Target, UPF0102 protein DEQ86_03725 from the Parcubacteria group: MCRNESKNFRCFKKNAAFKIIVTGYRKQLGAWGEELAVKFLRQRGYTIIAQNFASRYGEIDIIAFDPRIPDTLCMLEVKTRVSTDFGPPEEAITPNKIKRLHDTACSYFFQHRIEDRIFRLDAISILLDPATRRAKIKHIKGINFES

Starting minibinder, 76 residues: MSYEEAYEAFVQSPEFQEASPEQQEQVLVIMFFPKPARGDPEALYRFMLEAVEAIKNGEEVEVDTEEVEVEAEEEQ

Modelled complex:
Amino acid sequence: MCRNESKNFRCFKKNAAFKIIVTGYRKQLGAWGEELAVKFLRQRGYTIIAQNFASRYGEIDIIAFDPRIPDTLCMLEVKTRVSTDFGPPEEAITPNKIKRLHDTACSYFFQHRIEDRIFRLDAISILLDPATRRAKIKHIKGINFES
Amino acid sequence: MSYEEAYEAFVQSPEFQEASPEQQEQVLVIMFFPKPARGDPEALYRFMLEAVEAIKNGEEVEVDTEEVEVEAEEEQ
């Protein structure tokens, strides 16, 4: 991505607000990562259908549509973390988390009476590298319980 | 001093090393989004030493998420 394209996506209100990291910084970081993921998906031709859908089984960060697979809605979990040897242990997406994402996707389909589509469970991994001040974003398509 | 050298000096500092794992993660997020030090690695280093102490004391630290370089990885 070129620098001019990055500048075109700098939509933060410099004069109105600061982003403050305090107690609960993971929630703030998660929100920043989710917005980055939305921009990434839009740049790749996805349409954002919903964000932060919740059910009694769990939450889905992003629901998106890729016109190249018109029978499928993508249910995405966004994970943002710092790439470092320091800090607490890295949290992986567990089989239990995948099950909760699956059940929440089923709930979305039921609630919206979706009958002519299927869903795919995806992850977006955002890795912040403080040593270089660069972020890497990876779209992992089709996460499965065992693989 | 380069940015990378400031990073290495900071993570080796006693102030950072003594912080808990949670505090270390938080200050490195701050270092990823540093408000005052975009072109001055020495100012960044001093800012980060103050930031780690602020975090240890439960204080707020301002960050700047305005401009971030992003690289997309190829999917498999």

The site spans a helical face of the target (Tyr25, Leu29, Trp32), the region from Val82 to Phe86, and a hairpin from Leu128 to Ile137. The binder meets it mainly through its first and third helices and second strand. All structures and outcomes here are predicted by computation, not measured. Each trial mutates the binder and is compared with the parent sequence, the best design so far.

Trial 1 is Leu28Phe/Glu67His. Leu28, in the third helix, lies against target Thr84, Phe86 and Pro130, while Glu67 has no steady partner. Due to these mutations, the predicted interaction is severely undermined. Phe28 adds target Val82 and His67 grazes target Lys14, but binder Pro21 and Gln24 lose contacts, so the rigid ring may displace its helix.

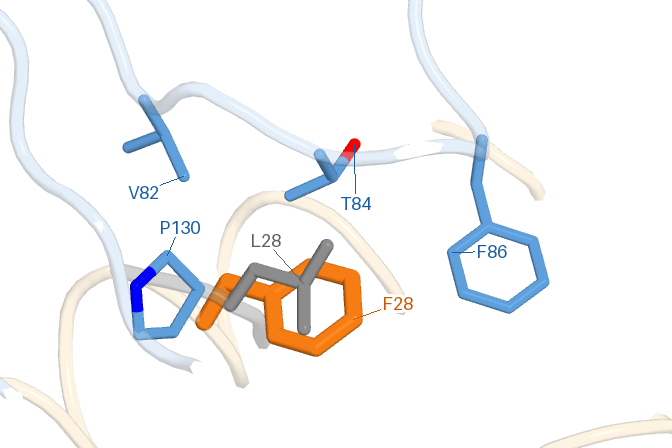
Leu28Phe beside target Val82, Thr84, Phe86 and Pro130, with the old side chain gray, the new one orange and target residues blue. Each close-up shows one of several predicted models, with close polar atoms joined by dashes; the text counts only contacts that most of the models share.

Trial 2 is Phe32Lys/Glu62Asp. Phe32 rests on the target hairpin between Leu128 and Ala135, and Glu62 brushes target Phe18 and Lys19. When the pair is modeled, the complex is greatly destabilized. No reliable binding mode emerges, probably because a cation beside target Arg133 replaces a well-packed ring.

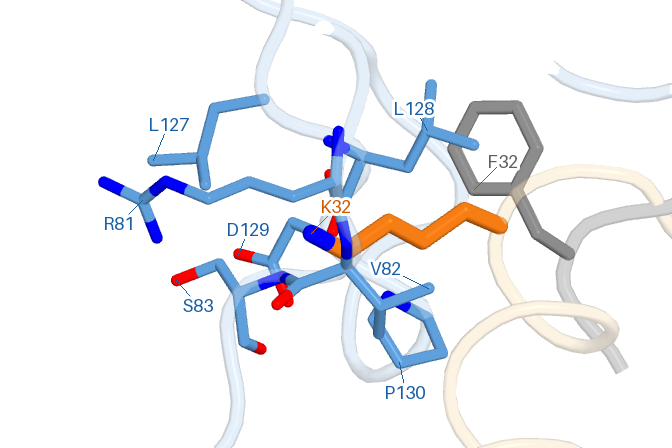
Phe32Lys laid onto the parent pose, near target Val82, Leu128 and Pro130.

Trial 3 is Tyr3Arg/Glu66Gly. Tyr3, in the first helix, hydrogen-bonds to the target Pro130 backbone and touches Ala131 and Arg133; loop residue Glu66 skims target Phe12 and Lys14. On this prediction, binding would be stronger, and the variant becomes the parent. Arg3 keeps those contacts and adds target Thr132, despite the nearby positive charge, while binder Tyr7 gains a hydrogen bond to target Thr84. Better seating of the helix or glycine's flexibility could be responsible.

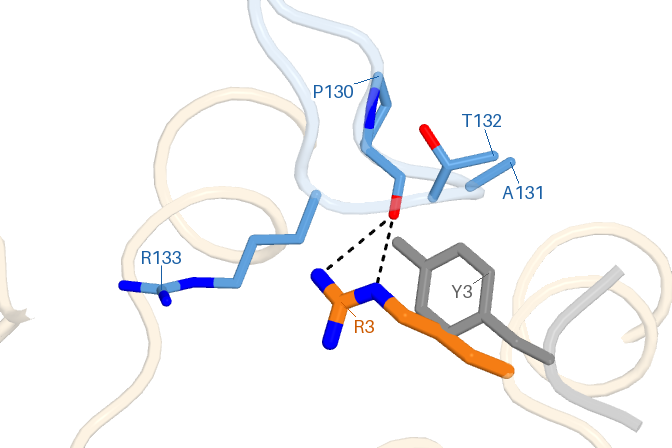
Tyr3Arg beside target Pro130, Ala131, Thr132 and Arg133.

Trial 4 is Tyr7Arg/Ile30Met. Tyr7 bonds to target Thr84 and covers Pro130 and Ala131, and Ile30 contacts target Ile20. Under this variant, the predicted interaction is strongly disfavoured. Arg7 forms a salt bridge with target Asp85 but leaves Thr84 and Pro130, and Met30 finds no lasting partner. The ion pair apparently cannot repay the lost packing.

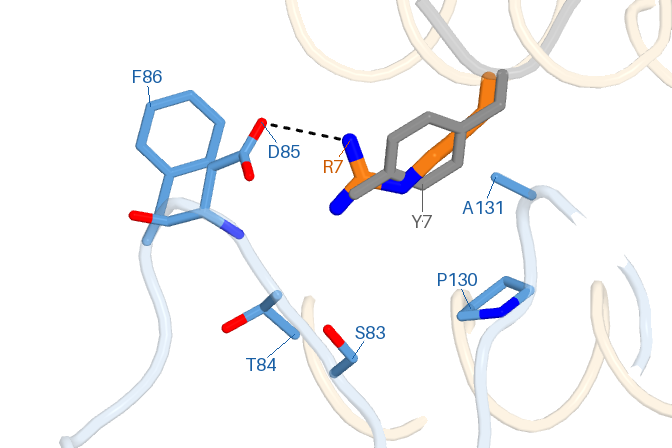
Tyr7Arg near target Thr84, Asp85, Pro130 and Ala131.

Trial 5 is Pro21Ala/Glu71Pro. Pro21 touches target Gly87 and Pro88, while Glu71, in the second strand, pairs through its backbone with target Ala135 and Ile137. The change is predicted to hurt binding. Ala21 keeps its neighbours, but Pro71 loses the Ile137 bond. Proline has no amide hydrogen to donate, which likely weakens the strand pairing.

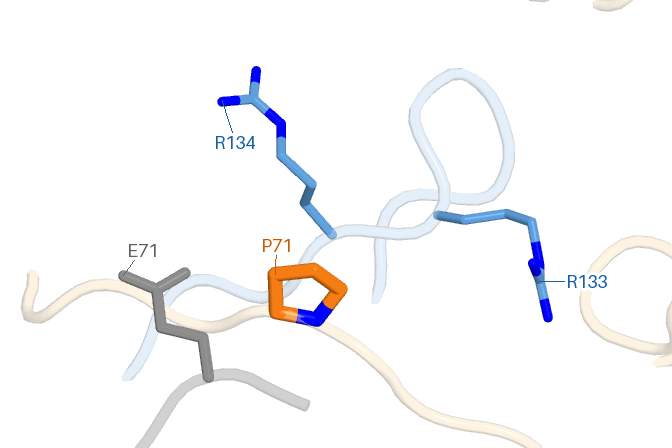
Glu71Pro near target Arg133 and Arg134, with the parent binder laid onto the new pose.

Trial 6 examines Val29Arg/Glu60Asn. Val29 sits against target Ile20 and Leu29, and Glu60 forms a salt bridge with target Lys19. Modeled binding is sharply diminished. Arg29 reaches target Tyr25, Leu29 and Val82, placing a charge among hydrophobic groups and close to Arg26, while Asn60 gives up the salt bridge. Either could be costly.

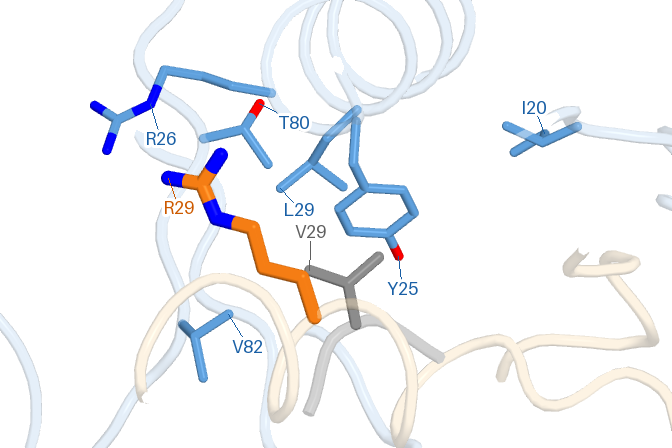
Val29Arg among target Ile20, Tyr25, Arg26, Leu29 and Val82.

Trial 7 is Phe33Leu/Ala72Glu. Phe33 nestles among target Phe18, Leu29, Trp32 and Leu128, and the Ala72 backbone bonds to target Asn8. With these mutations, the computed interaction is badly undermined. Glu72 trades that bond for a salt bridge with target Arg44, and Leu33 no longer reaches Leu29 or Leu128. Leucine seems too small for this hydrophobic pocket.

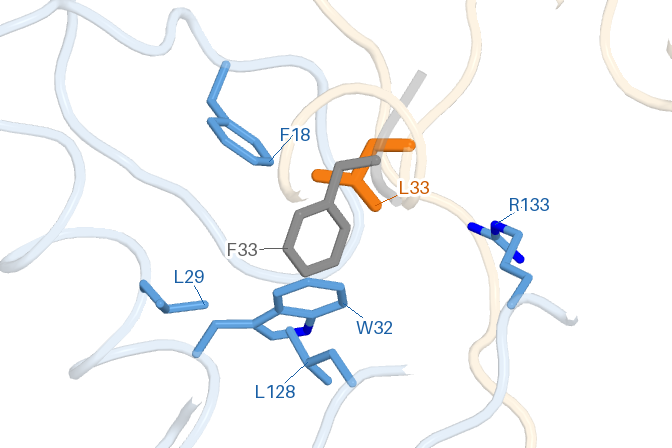
Phe33Leu among target Phe18, Leu29, Trp32 and Leu128.

Trial 8 is Phe33Gln/Glu75Pro, altering the same pocket residue and a glutamate that pairs with target Lys141. When these are modeled, the complex is greatly destabilized. Gln33 holds no steady contact, and Pro75 loses the salt bridge. Together with the leucine variant, this suggests that the pocket needs a large nonpolar side chain, although neither substitution is tested alone.

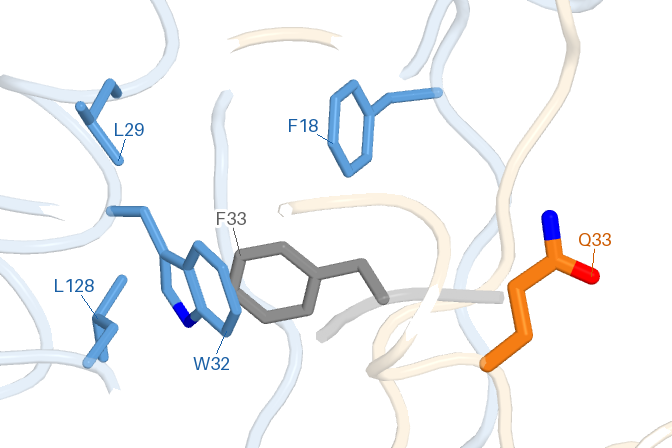
Phe33Gln near target Phe18, Leu29, Trp32 and Leu128.

Trial 9 is Tyr7Leu/Val11Trp. Tyr7 links target Thr84 with Pro130 and Ala131, and Val11 touches target Phe86. On this prediction, binding would be much weaker. Leu7 retains only Ala131, Trp11 gains no new partner, and binder Arg3 and Glu4 slip off target Thr132. As with arginine at position 7, losing the tyrosine plausibly loosens the first helix.

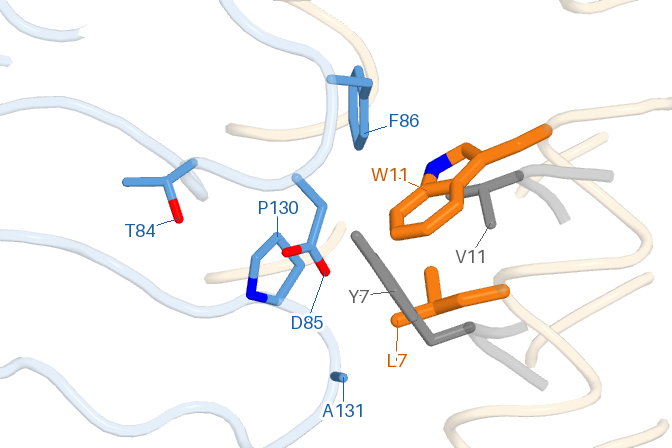
Tyr7Leu and Val11Trp near target Thr84, Phe86, Pro130 and Ala131.

Trial 10 is Arg3Tyr/Gln26Arg. Arg3 lies along the target hairpin tip, and Gln26 contacts target Tyr25. Under this variant, interaction is expected to be disfavoured. Tyr3 keeps the same partners and Arg26 adds target Ile20 and Val22, but binder Glu4 leaves the hairpin and Tyr7 loses its bond to target Thr84. This reverses gains from trial 3, hinting that Arg3 helps seat the helix, though the mutation at 26 may also matter.

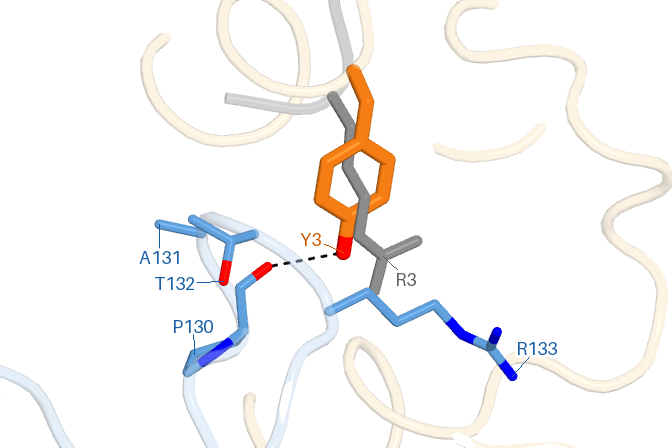
Arg3Tyr beside target Pro130, Ala131, Thr132 and Arg133.

Trial 11 is Thr65Val/Gly66Pro. Thr65 hydrogen-bonds to the backbone of target Lys14 and Ala16 and rests on Phe18 and Trp32; Gly66 only grazes the target. The change is predicted to hurt binding severely. Val65 keeps the aromatic contacts but no hydrogen bonds, and Pro66 meets target Arg133. The missing hydroxyl or a stiffened loop could explain the loss.

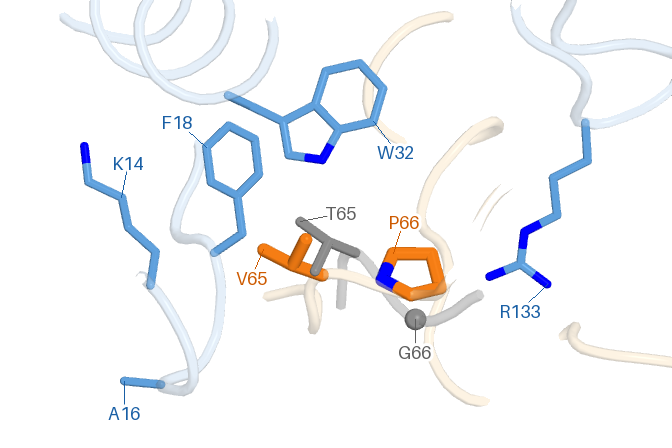
Thr65Val and Gly66Pro near target Lys14, Ala16, Phe18, Trp32 and Arg133.

Trial 12 examines Gln26Ala/Pro34Asn. Gln26 leans on target Tyr25, and Pro34, just past the third helix, brushes target Arg133. Predicted binding is enhanced, and this variant becomes the parent. Both new residues keep the same partners, while binder Gln23 reaches target Val22 and Lys35 reaches Arg133, and the Tyr7 bond to target Thr84 lapses. The contacts do not clearly explain the gain, though alanine's helix preference or a freer loop might.

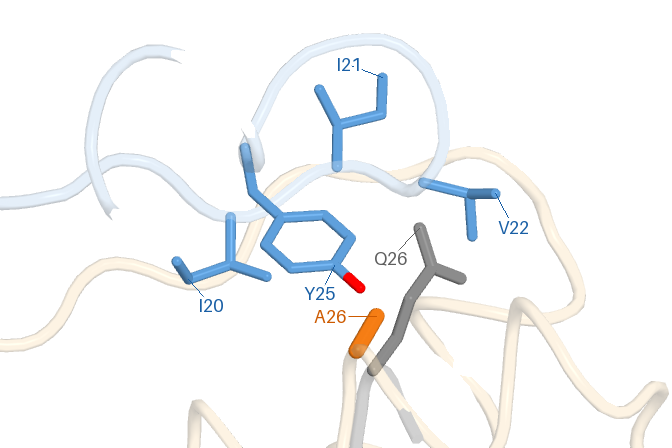
Gln26Ala near target Ile20, Ile21, Val22 and Tyr25.

Trial 13 is Glu4Arg/Thr65Val. Glu4 touches target Ala131 and Thr132, and Thr65 still bonds to target Lys14 and Ala16. The modeled interaction is essentially undisturbed, and the parent is retained. Arg4 forms a salt bridge with target Asp129, while Val65 keeps its aromatic neighbours and the backbone bond to Ala16. Unless Arg4 compensates, the hydroxyl is dispensable, making Pro66 the likelier cause in trial 11.

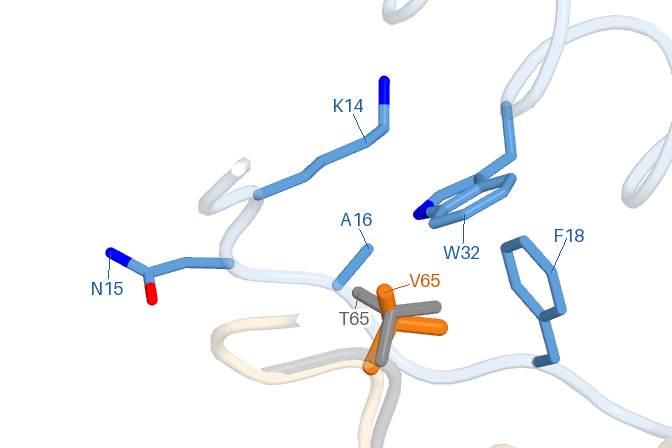
Thr65Val near target Lys14, Ala16, Phe18 and Trp32.

Trial 14 is Phe32Arg/Glu73Gln. Phe32 covers the target hairpin, and Glu73 bonds to the target Ile137 backbone and forms a salt bridge with Lys138. When the pair is modeled, the complex is greatly destabilized. As with lysine at position 32, no dependable arrangement is found, suggesting that this surface rejects a cation in place of the ring.

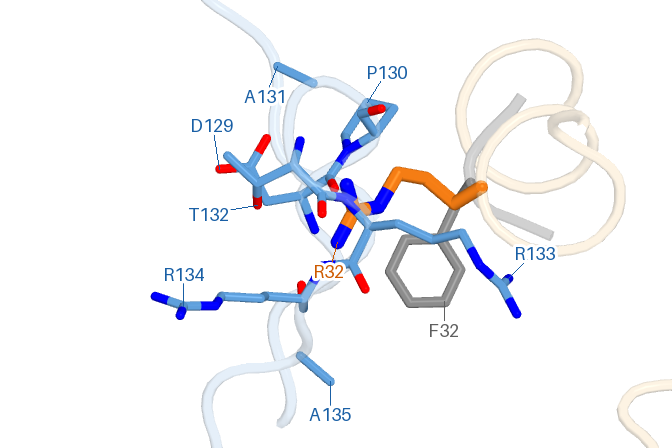
Phe32Arg laid onto the parent pose, near target Asp129, Pro130, Arg133 and Arg134.

Trial 15 is Glu25Arg/Leu28Lys. Glu25 pairs with target Arg26, and Leu28 contacts target Val82, Thr84 and Pro130. On this prediction, binding would be little different, so the parent stands. Arg25 now faces a like charge, while Lys28 still touches Val82 and Pro130. The salt bridge appears expendable, and a flexible aliphatic chain may fit position 28 more readily than phenylalanine.

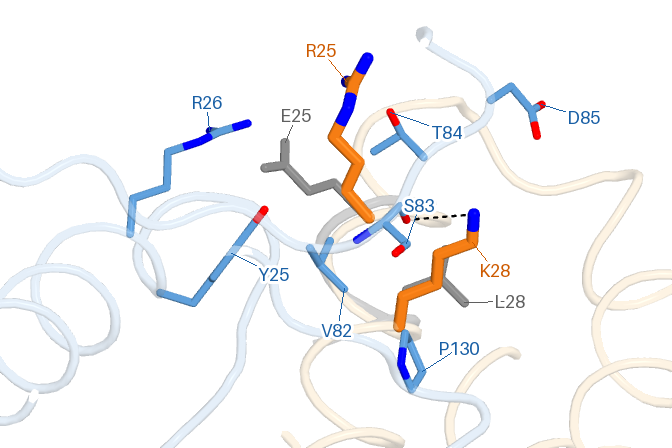
Leu28Lys and Glu25Arg near target Tyr25, Arg26, Val82 and Pro130.

Trial 16 is Glu60Asp/Gln76His. Glu60 lies against target Lys19 and Ile21, and the terminal Gln76 skims target Lys141. Under this variant, the predicted interaction is largely unaffected, and the parent is kept. Asp60 holds both neighbours and forms a salt bridge with Lys19, whereas His76 has no stable contact. Either acid seems adequate at position 60.

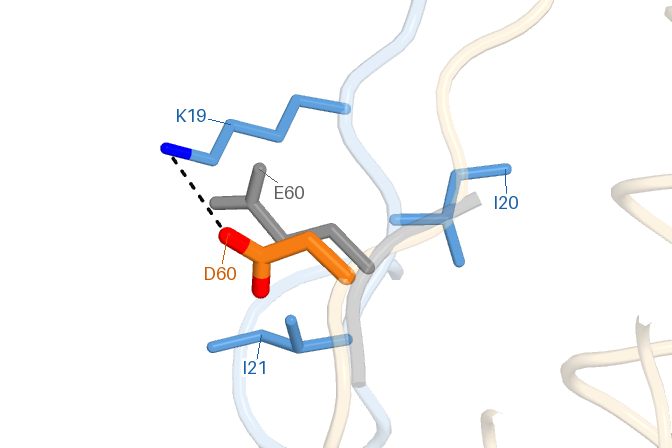
Glu60Asp beside target Lys19, Ile20 and Ile21.

Trial 17 is Val11Phe/Glu75Ile. In this parent Val11 has no steady partner, and Glu75 lightly touches target His139 and Lys141. The change is predicted to hurt binding greatly. Phe11 reaches target Thr84 and Ile75 extends the backbone pairing to His139 and Lys141, but binder Arg3 loses its hold on the hairpin. A bulky ring at 11, also present in trial 9, may shift the first helix.

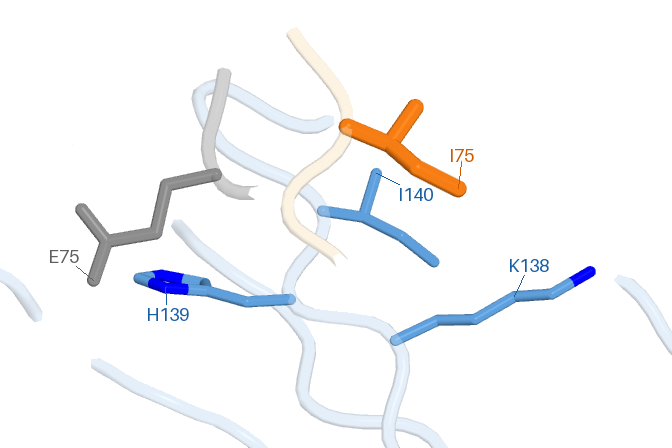
Glu75Ile near target Lys138, His139 and Ile140, with the parent binder laid onto the new pose.

The best design is that of trial 12, which carries Tyr3Arg/Gln26Ala/Pro34Asn/Glu66Gly and is predicted to bind far better than the start, with a confidently modeled interface.

Final sequence: MSREEAYEAFVQSPEFQEASPEQQEAVLVIMFFNKPARGDPEALYRFMLEAVEAIKNGEEVEVDTGEVEVEAEEEQ

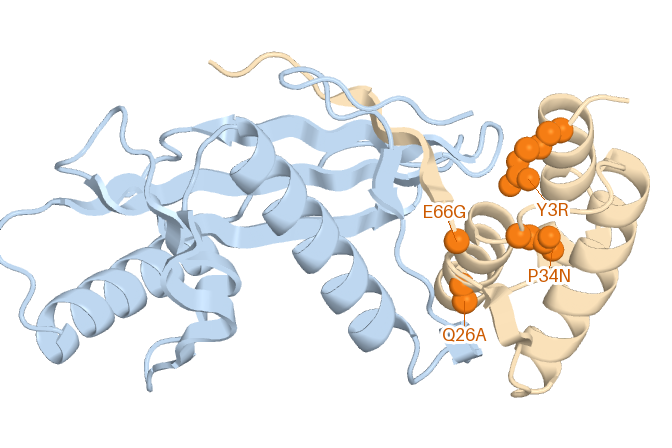
The final complex, with the target pale blue, the binder pale orange and side chains that differ from the start shown as orange spheres.

Because mutations come in pairs, preferences at single positions are inferences. The predictions favour an aromatic core, with binder Phe32 on the target hairpin and Phe33 among target Phe18, Leu29, Trp32 and Leu128, supported by nonpolar Val29 and Ile30. They favour Arg3 and Tyr7 at the hairpin tip, a small residue at 11, a non-aromatic chain at 28, and Ala26 together with Asn34. They also favour an acid at 60 near target Lys19, flexible Gly66, and unbroken backbone pairing of binder residues 69 to 73 with target Ala135 and Ile137. Positions 4, 25, 65 and 76 appear more tolerant. The models argue against cations at 29 or 32, smaller or polar residues at 33, large rings at 11 or 28, proline at 66 or 71, and trading packing for a surface salt bridge.